The target was the ribonuclease P protein component from Candidatus Kaiserbacteria.

Target sequence: MFNKKQRLSRSQFTEYFKKGKRFQTPELALVYNIGTPFSMSVVVGKKVFKNAVDRNRLRRRIYSASKRYFDTKGVFSGSYIIITKPPASKLTRLGTIIVTEQILSKITDRTTS

Starting minibinder: SEEEEEDEEEKRAIVREIRAIIRENKEEVAAAAAEGDSEEARELLEFYEFLQDMDPDDLFELFELHAGIAEEEDEDQ

This is the structural model for those sequences.
């Protein structure tokens, strides 16, 4: 849903990633920031797949799993950025769902209370 | 074409700038980590190392994907 592409300033980049909650698995990295309208981005790196078709397929799978998870949990705010790591190239369709839910659950576990 | 060459040169310059920002941020976190809160600082250092290791094209895309999130506050004043 991001339609604007602009370069972040030095301070904006630093604040976003320094103040955001960060989580990692072997396959994924996640940066989450509160206090914003809901937004989500998925970056699939060229180190994961050289072929754009494969990158787009993985992106769609992660995005779909994420939307299902957010809908189930009732999440409607916050900024979520998921970045794939090279081991993600080995994920199956089911594996993608599992690891996506695993990393997103870290937010709900940490934000309970 | 000349426009494509200028666009690619501009992209490479932007990527160099992004990498410098990441390096500076990593150094600041390392200095702060020496004073205490090592678990959070260690996590952030690992994250900056991950960013440093990203392919240039992916790094450029990451910077552009989030450019609109916070620019509203600072209008170049």
């Amino acid at each position: 849903m991001f339609n604007k592409k602009q370069r972040l300033s030095r301070s904006q980049f630093t604040e976003y990633f320094k103040k955001g909650k960060r989580f990692q698995t072997p396959e994924l990295a996640l940066v989450y920031n509160i206090g914003t309208p809901f937004s989500m981005s998925v970056v699939v790196g060229k180190k994961v797949f050289k072929n754009a078709v494969d990158r787009n397929r993985l992106r769609r799978r992660i995005y779909s799993a994420s939307k299902r998870y957010f809908d189930t949990k009732g999440v409607f705010s916050g900024s979520y950025i998921i970045i794939t790591k090279p081991p993600a190239s080995k994920l199956t369709r089911l594996g993608t769902i599992i690891v996506t839910e695993q990393i997103l659950s870290k937010i709900t576990d940490r934000t309970t209370s | 074409s000349e426009e494509e060459e200028e666009d690619e040169e501009e992209k490479r310059a932007i990527v160099r700038e992004i990498r410098a920002i990441i390096r500076e941020n990593k150094e600041e976190v390392a200095a702060a980590a020496a004073e205490g809160d090592s678990e959070e600082a260690r996590e952030l250092l690992e994250f900056y190392e991950f960013l440093q290791d990203m392919d240039p094209d992916d790094l450029f895309e990451l910077f552009e994907l989030h450019a609109g999130i916070a620019e509203e506050e600072d209008e170049d004043q």

Every structure and effect described here came from computer prediction, and none was measured.

## Variant 1: E6Y+L65A+H66F

In the starting binder, L65 rested against the target's S41, while E6 and H66 had no lasting contacts. With E6Y+L65A+H66F, the binder was predicted to bind far better, and this became the reference.

The pose shifted. Y6 met the target's Q6, A65 met I81, and F66 settled among F13, Y16, F17, V31 and I81. Burying a nonpolar ring in that greasy patch probably helped, though the swaps were not tested separately.

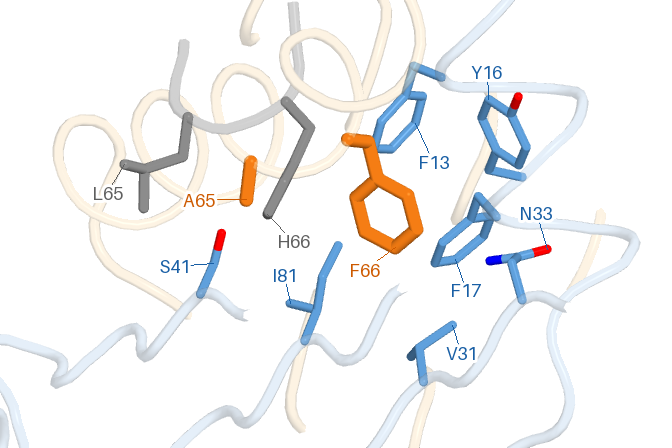
H66F and L65A near the target's F13, Y16, F17 and I81, with old side chains gray, new ones orange and target residues blue. The close-ups each come from a single predicted structure, whose polar contacts are dashed; the text goes by what most predictions agree on, which may be fewer bonds.

## Variant 2: E9L+F66M

The binder's E9 made no stable contact, and F66 sat in the target's hydrophobic patch. This variant's modelled grip was looser than before.

L9 stayed off the target. M66 kept the target's F13, Y16 and F17 but lost V31 and I81, and the pose moved. Flexible methionine may have filled the space less well than a ring.

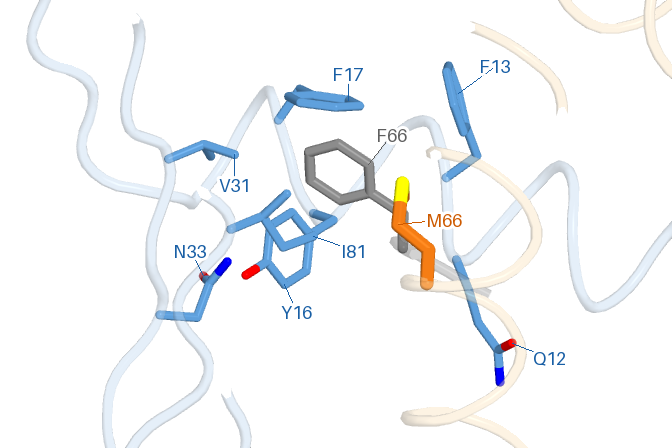
F66M near the target's F13, Y16, F17, V31 and I81.

## Variant 3: L44A+F50D

On the binder's second helix, L44 leaned on the target's R22, and F50 on I83, K85 and P86. Predicted binding improved over the reference, so both swaps were carried forward.

A44 only grazed R22, while D50 formed a salt bridge with K85. The binder's Y48 also gained a hydrogen bond to R22, and its F47 reached the target's F17. Polar partners may have suited these basic residues better than hydrophobic ones.

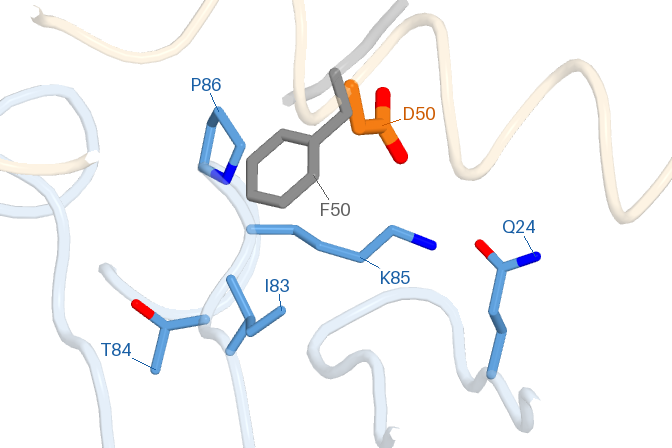
F50D near the target's I83, K85 and P86.

## Variant 4: D53L+E71K

The binder's D53 hydrogen-bonded through its backbone to the target's K47, and E71 had no regular partner. With these swaps, computed affinity fell sharply.

L53 kept the bond and K71 touched nothing consistently, so local contacts did not explain the drop. The binder's N-terminal region did lose contacts with the target's F2 and Q6. Making the binder less negative may have hurt against such a basic target.

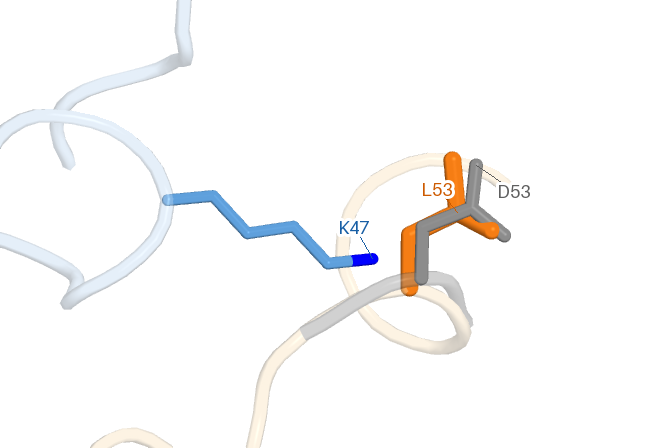
D53L beside the target's K47.

## Variant 5: N25R+F63Y

The binder's N25 just brushed the target's F17 and K18, while F63 lay against S9, R10 and F13. With N25R+F63Y, the binder was expected to bind far worse.

R25 touched the target's K18, placing its positive charge near both K18 and R22. Y63 moved to the target's L8 and hydrogen-bonded to its backbone, while the binder's Y6 lost F2 and Q6. This rearrangement may have been the cost.

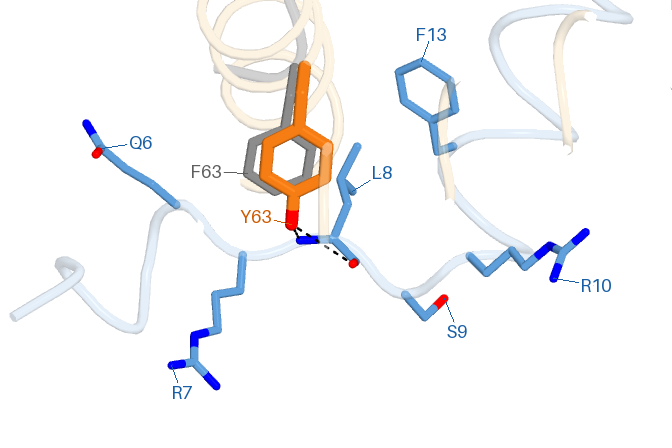
F63Y near the target's L8, S9, R10 and F13.

## Variant 6: N25R+V29A+F63Y

The same pair was joined by a swap at the binder's V29, which had no persistent target contact. This variant's predicted grip was about as tight as the reference's, which stayed in place.

Here Y63 remained on the target's S9, R10 and F13, adding a hydrogen bond to the R10 backbone. R25 still sat near the target's R22. Tyrosine seemed tolerable when it held phenylalanine's position, but A29 made no contact that explained the recovery.

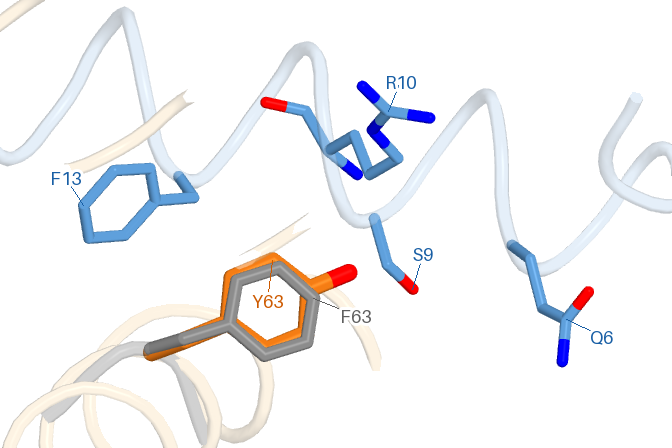
F63Y near the target's Q6, S9, R10 and F13.

## Variant 7: F66H+I69V

The binder's F66 filled the hydrophobic patch, and I69, just past the third helix, touched the target's Y16, T36, S79 and I81. Modelled binding deteriorated badly against the reference.

The pose shifted. H66 hydrogen-bonded to the target's F13 backbone and still met Y16, but lost F17, V31 and I81. V69 only skimmed S39 and S79. Both smaller side chains probably left nonpolar surface uncovered.

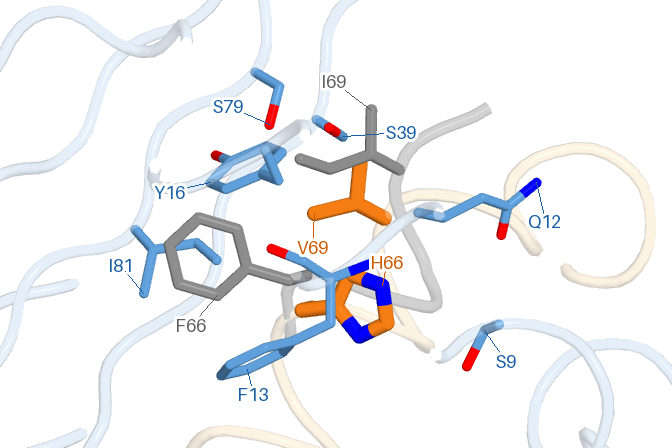
F66H and I69V near the target's F13, Y16, S79 and I81.

## Variant 8: L62Y+F63V

On the binder's third helix, L62 touched the target's I83, and F63 covered S9, R10 and F13. With this pair, predicted affinity dropped steeply.

Y62 spread onto the target's F17 and I81, while V63 traded S9 and R10 for F2, and the pose changed. Adding bulk at one position and removing it next door may have unseated the helix.

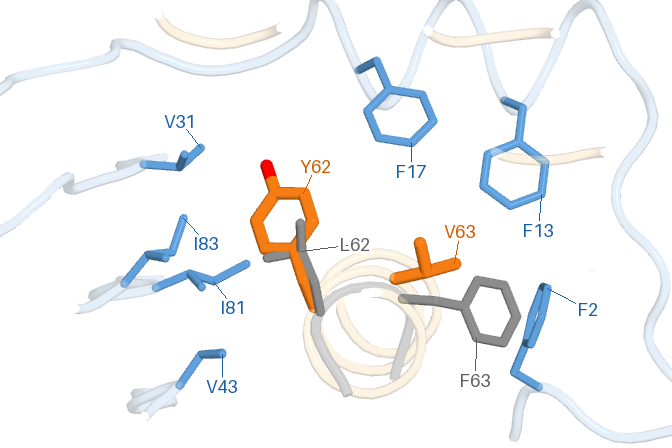
L62Y and F63V near the target's F2, F13, F17 and I83.

## Variant 9: I21V+N25R

In the binder's first helix, I21 contacted the target's F13, T14 and F17, with N25 at the fringe of F17 and K18. With both swapped, the binder was predicted to bind about equally well, and neither was kept.

V21 touched the target's F17 and K18, and R25 again met K18 close to R22. A new salt bridge from the binder's E24 to K18 may have offset any repulsion.

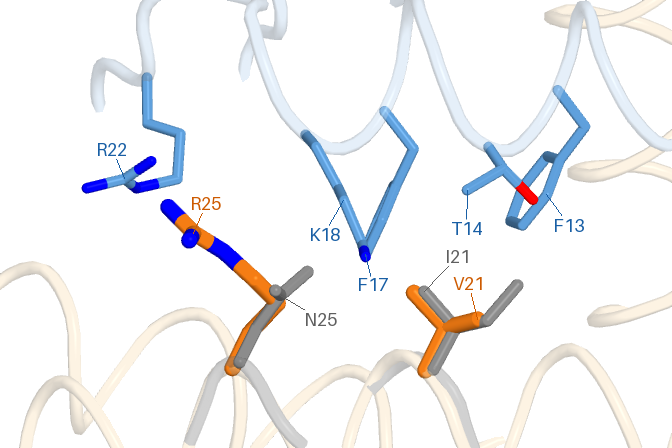
I21V and N25R near the target's F17, K18 and R22.

## Variant 10: E5Q+D58L

The binder's E5 made a backbone hydrogen bond to the target's Q6. D58 sat against the target's G45 and hydrogen-bonded to the K46 backbone. The variant's computed grip was far looser.

Q5 merely grazed the target's K5. L58 touched V43 and G45, but its side chain could not accept a hydrogen bond. Losing both polar links and some negative charge probably outweighed the added packing.

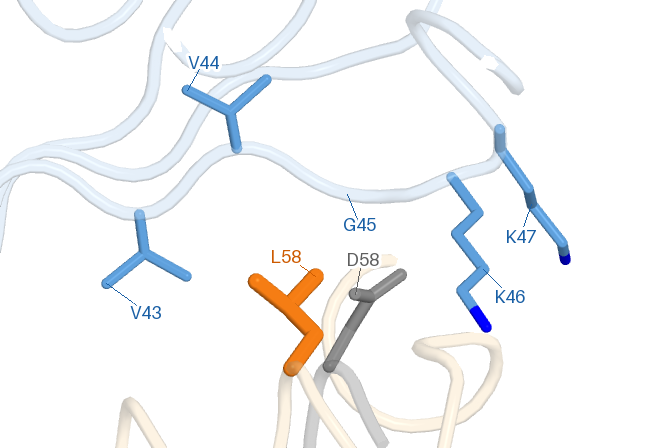
D58L near the target's V43, G45 and K46.

## Variant 11: F47L+D58I+I69Y

The binder's F47 lay across the target's F17, R22, A29 and V31. D58 held the G45 and K46 loop, and I69 sat by Y16 and I81. Predicted binding deteriorated severely versus the reference.

The complex could not be modelled reliably, so there were no new contacts to interpret. Disturbing several separate anchors at once may have been too much.

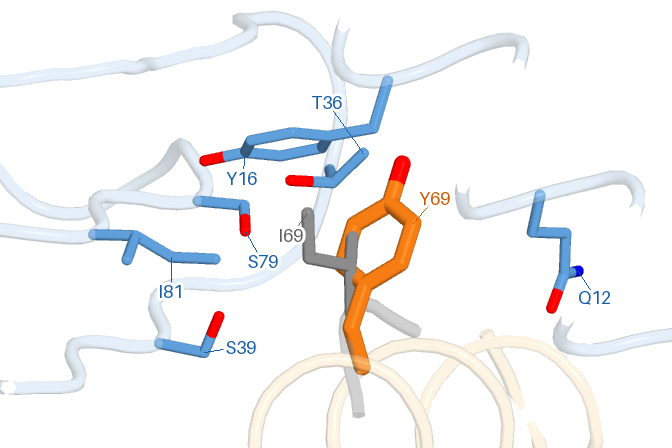
I69Y near the target's Y16, T36, S79 and I81.

## Variant 12: E4R+L62F

The binder's E4 had no fixed partner, and L62 touched the target's I83. With these swaps, expected affinity slipped.

R4 stayed free, while F62 reached the target's F13, F17, V31 and I81 as well as I83. The binder's Y6 left F2 and Q6 for R7. Broader contact did not bring a gain, perhaps because the ring crowded the patch used by the binder's F66, or because the charge reversal hurt.

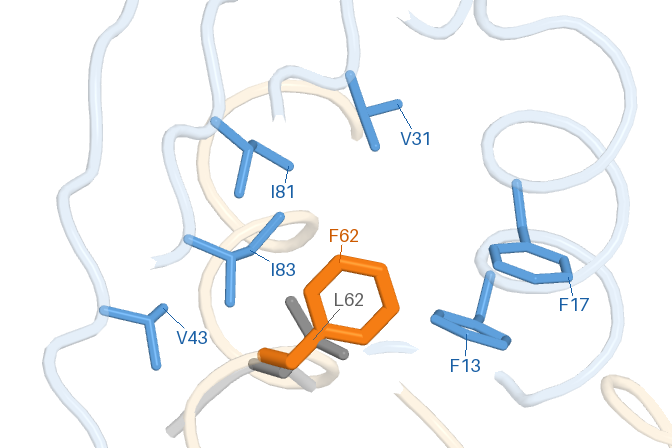
L62F among the target's F13, F17, V31, I81 and I83.

## Variant 13: E5N+Q52L+D76N

Of these binder residues, only E5 held the target, through its backbone bond to Q6. With all three swapped, the binder was predicted to bind about as well as the reference, which was retained.

N5 scarcely touched Q6, L52 and N76 stayed clear, and the binder's D53 gained a salt bridge to the target's K47. Apparently neither the bond to Q6 nor every acidic residue was essential.

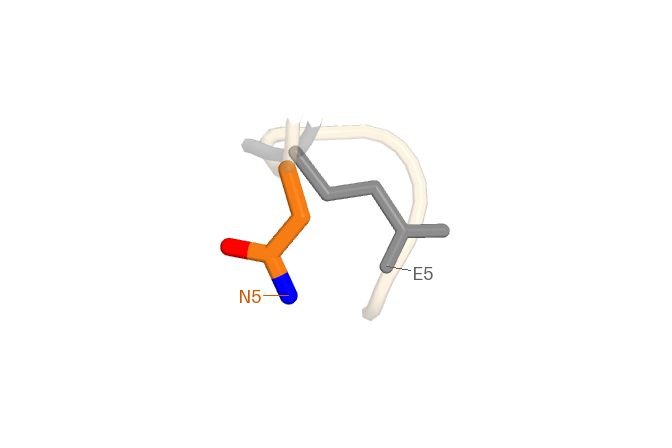
E5N, with no target residue close enough to be drawn.

## Variant 14: E43D+I69L

The binder's E43 made a backbone hydrogen bond to the target's Q24, and I69 touched Y16, T36, S79 and I81. This variant's modelled grip was much looser.

D43 kept its bond. L69 held Y16 and S79 but lost T36 and I81, and the binder's Y6 and E10 let go of the target's F2. Both swaps were conservative, but isoleucine's particular shape may have mattered here.

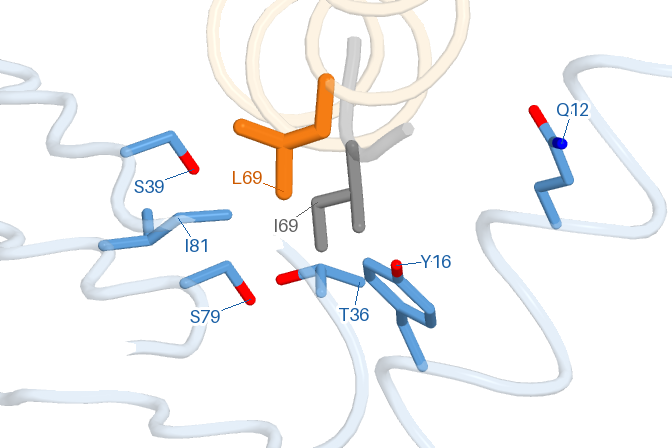
I69L near the target's Y16, T36, S79 and I81.

## Variant 15: A13V+A67S

The binder's A13 touched the target's F2, while A67 met S9 and made a backbone hydrogen bond to Q12. Computed binding held steady, and the reference was unchanged.

V13 stayed on F2. S67 stayed on S9 and now hydrogen-bonded to its backbone instead of to Q12. Exchanging one bond for another probably left little net difference.

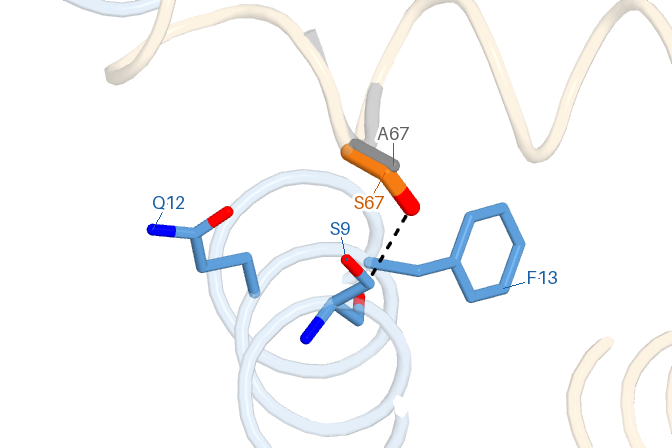
A67S near the target's S9, Q12 and F13.

## Variant 16: A13S+F63H

The binder's A13 rested on the target's F2, and F63 spanned S9, R10 and F13. With these swaps, predicted affinity declined.

S13 hardly reached the target's F2, H63 kept only F13, and the binder's Y6 lost F2 and Q6. Both replacements were more polar, which likely made them poorer partners for the target's phenylalanines.

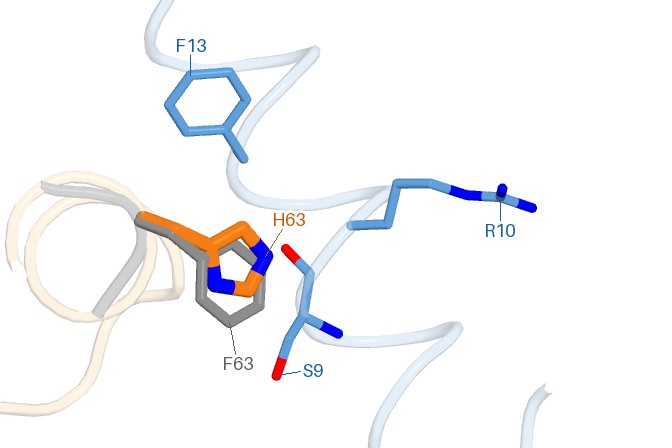
F63H near the target's S9, R10 and F13.

## Variant 17: F47V+E61Y+D76V

The binder's F47 covered the target's F17, R22, A29 and V31. E61 touched V43 and formed a salt bridge with R59, while D76 was unengaged. Thus altered, the binder was expected to bind far worse.

V47 touched the target's R22, Q24 and A29 but lost F17 and V31. Y61 kept V43 without the salt bridge, and V76 brushed P37. The lost hydrophobic cover and charge pair were both plausible causes.

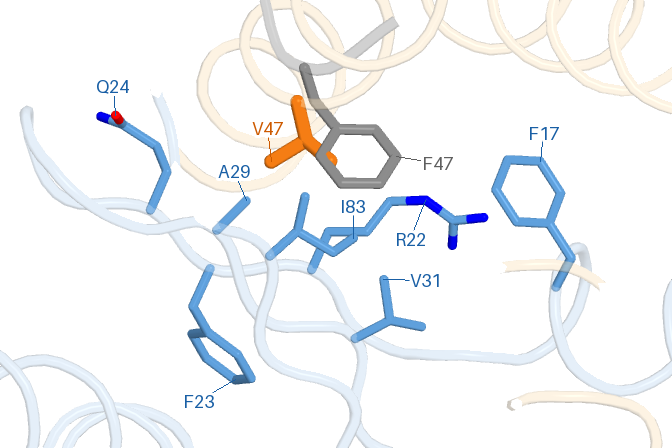
F47V near the target's F17, R22, A29 and V31.

## Variant 18: D57W+F63D

The binder's D57 formed a salt bridge with the target's K46, and F63 lay on S9, R10 and F13. The variant's predicted grip was far looser than before.

W57 made only glancing contact with K46, as did D63 with F13. Trading a charge for a ring beside lysine, and a ring for a charge beside phenylalanine, probably mismatched both sites.

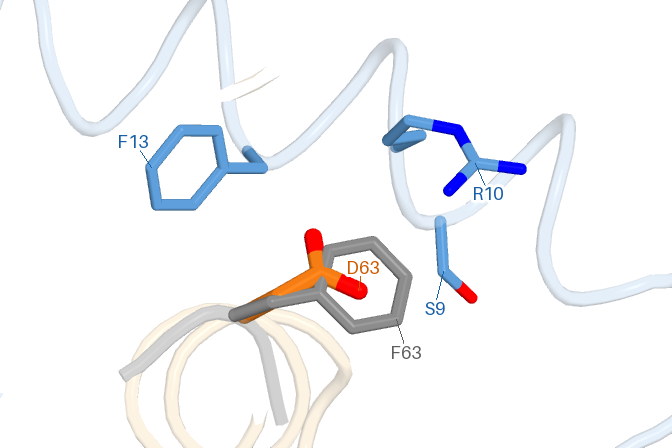
F63D near the target's S9, R10 and F13.

## Variant 19: A13F+D53Y

The binder's A13 touched the target's F2, and D53 bonded to K47 through its backbone. Modelled binding stayed level with the reference, so neither swap was adopted.

The binder's F13 still met F2, and Y53 kept the bond, which needed no particular side chain. Aspartate therefore seemed dispensable here, leaving the drop in variant 4 unresolved.

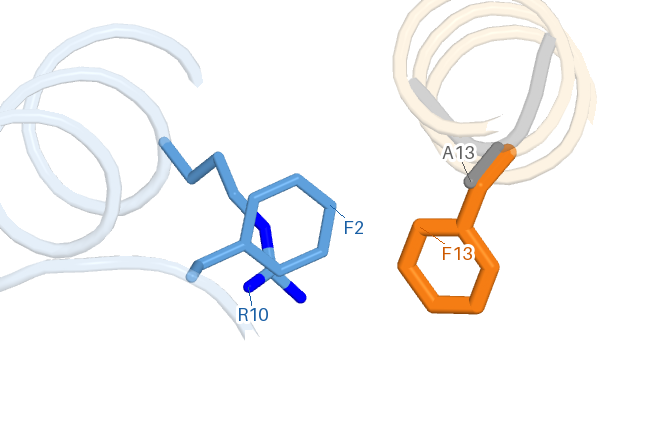
A13F near the target's F2 and R10.

## The best design

Variant 3 was the best overall, carrying E6Y+L44A+F50D+L65A+H66F. It was predicted to bind far better than the starting design, with a confidently modelled interface.

Final sequence: SEEEEYDEEEKRAIVREIRAIIRENKEEVAAAAAEGDSEEAREALEFYEDLQDMDPDDLFELFEAFAGIAEEEDEDQ

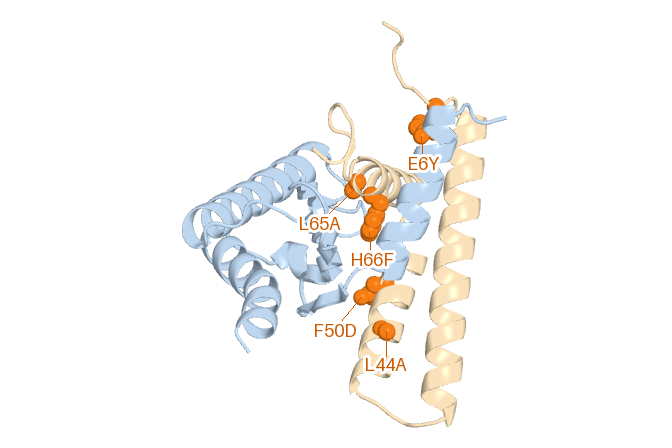
The final complex, with the target pale blue, the binder pale orange and side chains that differ from the start as orange spheres.

## What the target wanted

The predictions favored hydrophobic cover over the target's F13, Y16, F17, V31 and I81. On the binder, that meant phenylalanine at 66 and 47, isoleucine at 69, leucine rather than a ring at 62, and phenylalanine at 63, where tyrosine was tolerated in only one setting. Binder position 13 accepted small or large nonpolar side chains against the target's F2.

Around that core, the predictions favored acidic binder residues: D50 for the target's K85, D57 for K46, E61 for R59, and D58 for the K46 backbone. They argued against shrinking the core side chains or making them much more polar, crowding the patch with extra rings, and replacing those acids with hydrophobic residues. Because every variant combined swaps, each preference for a single position remained an inference.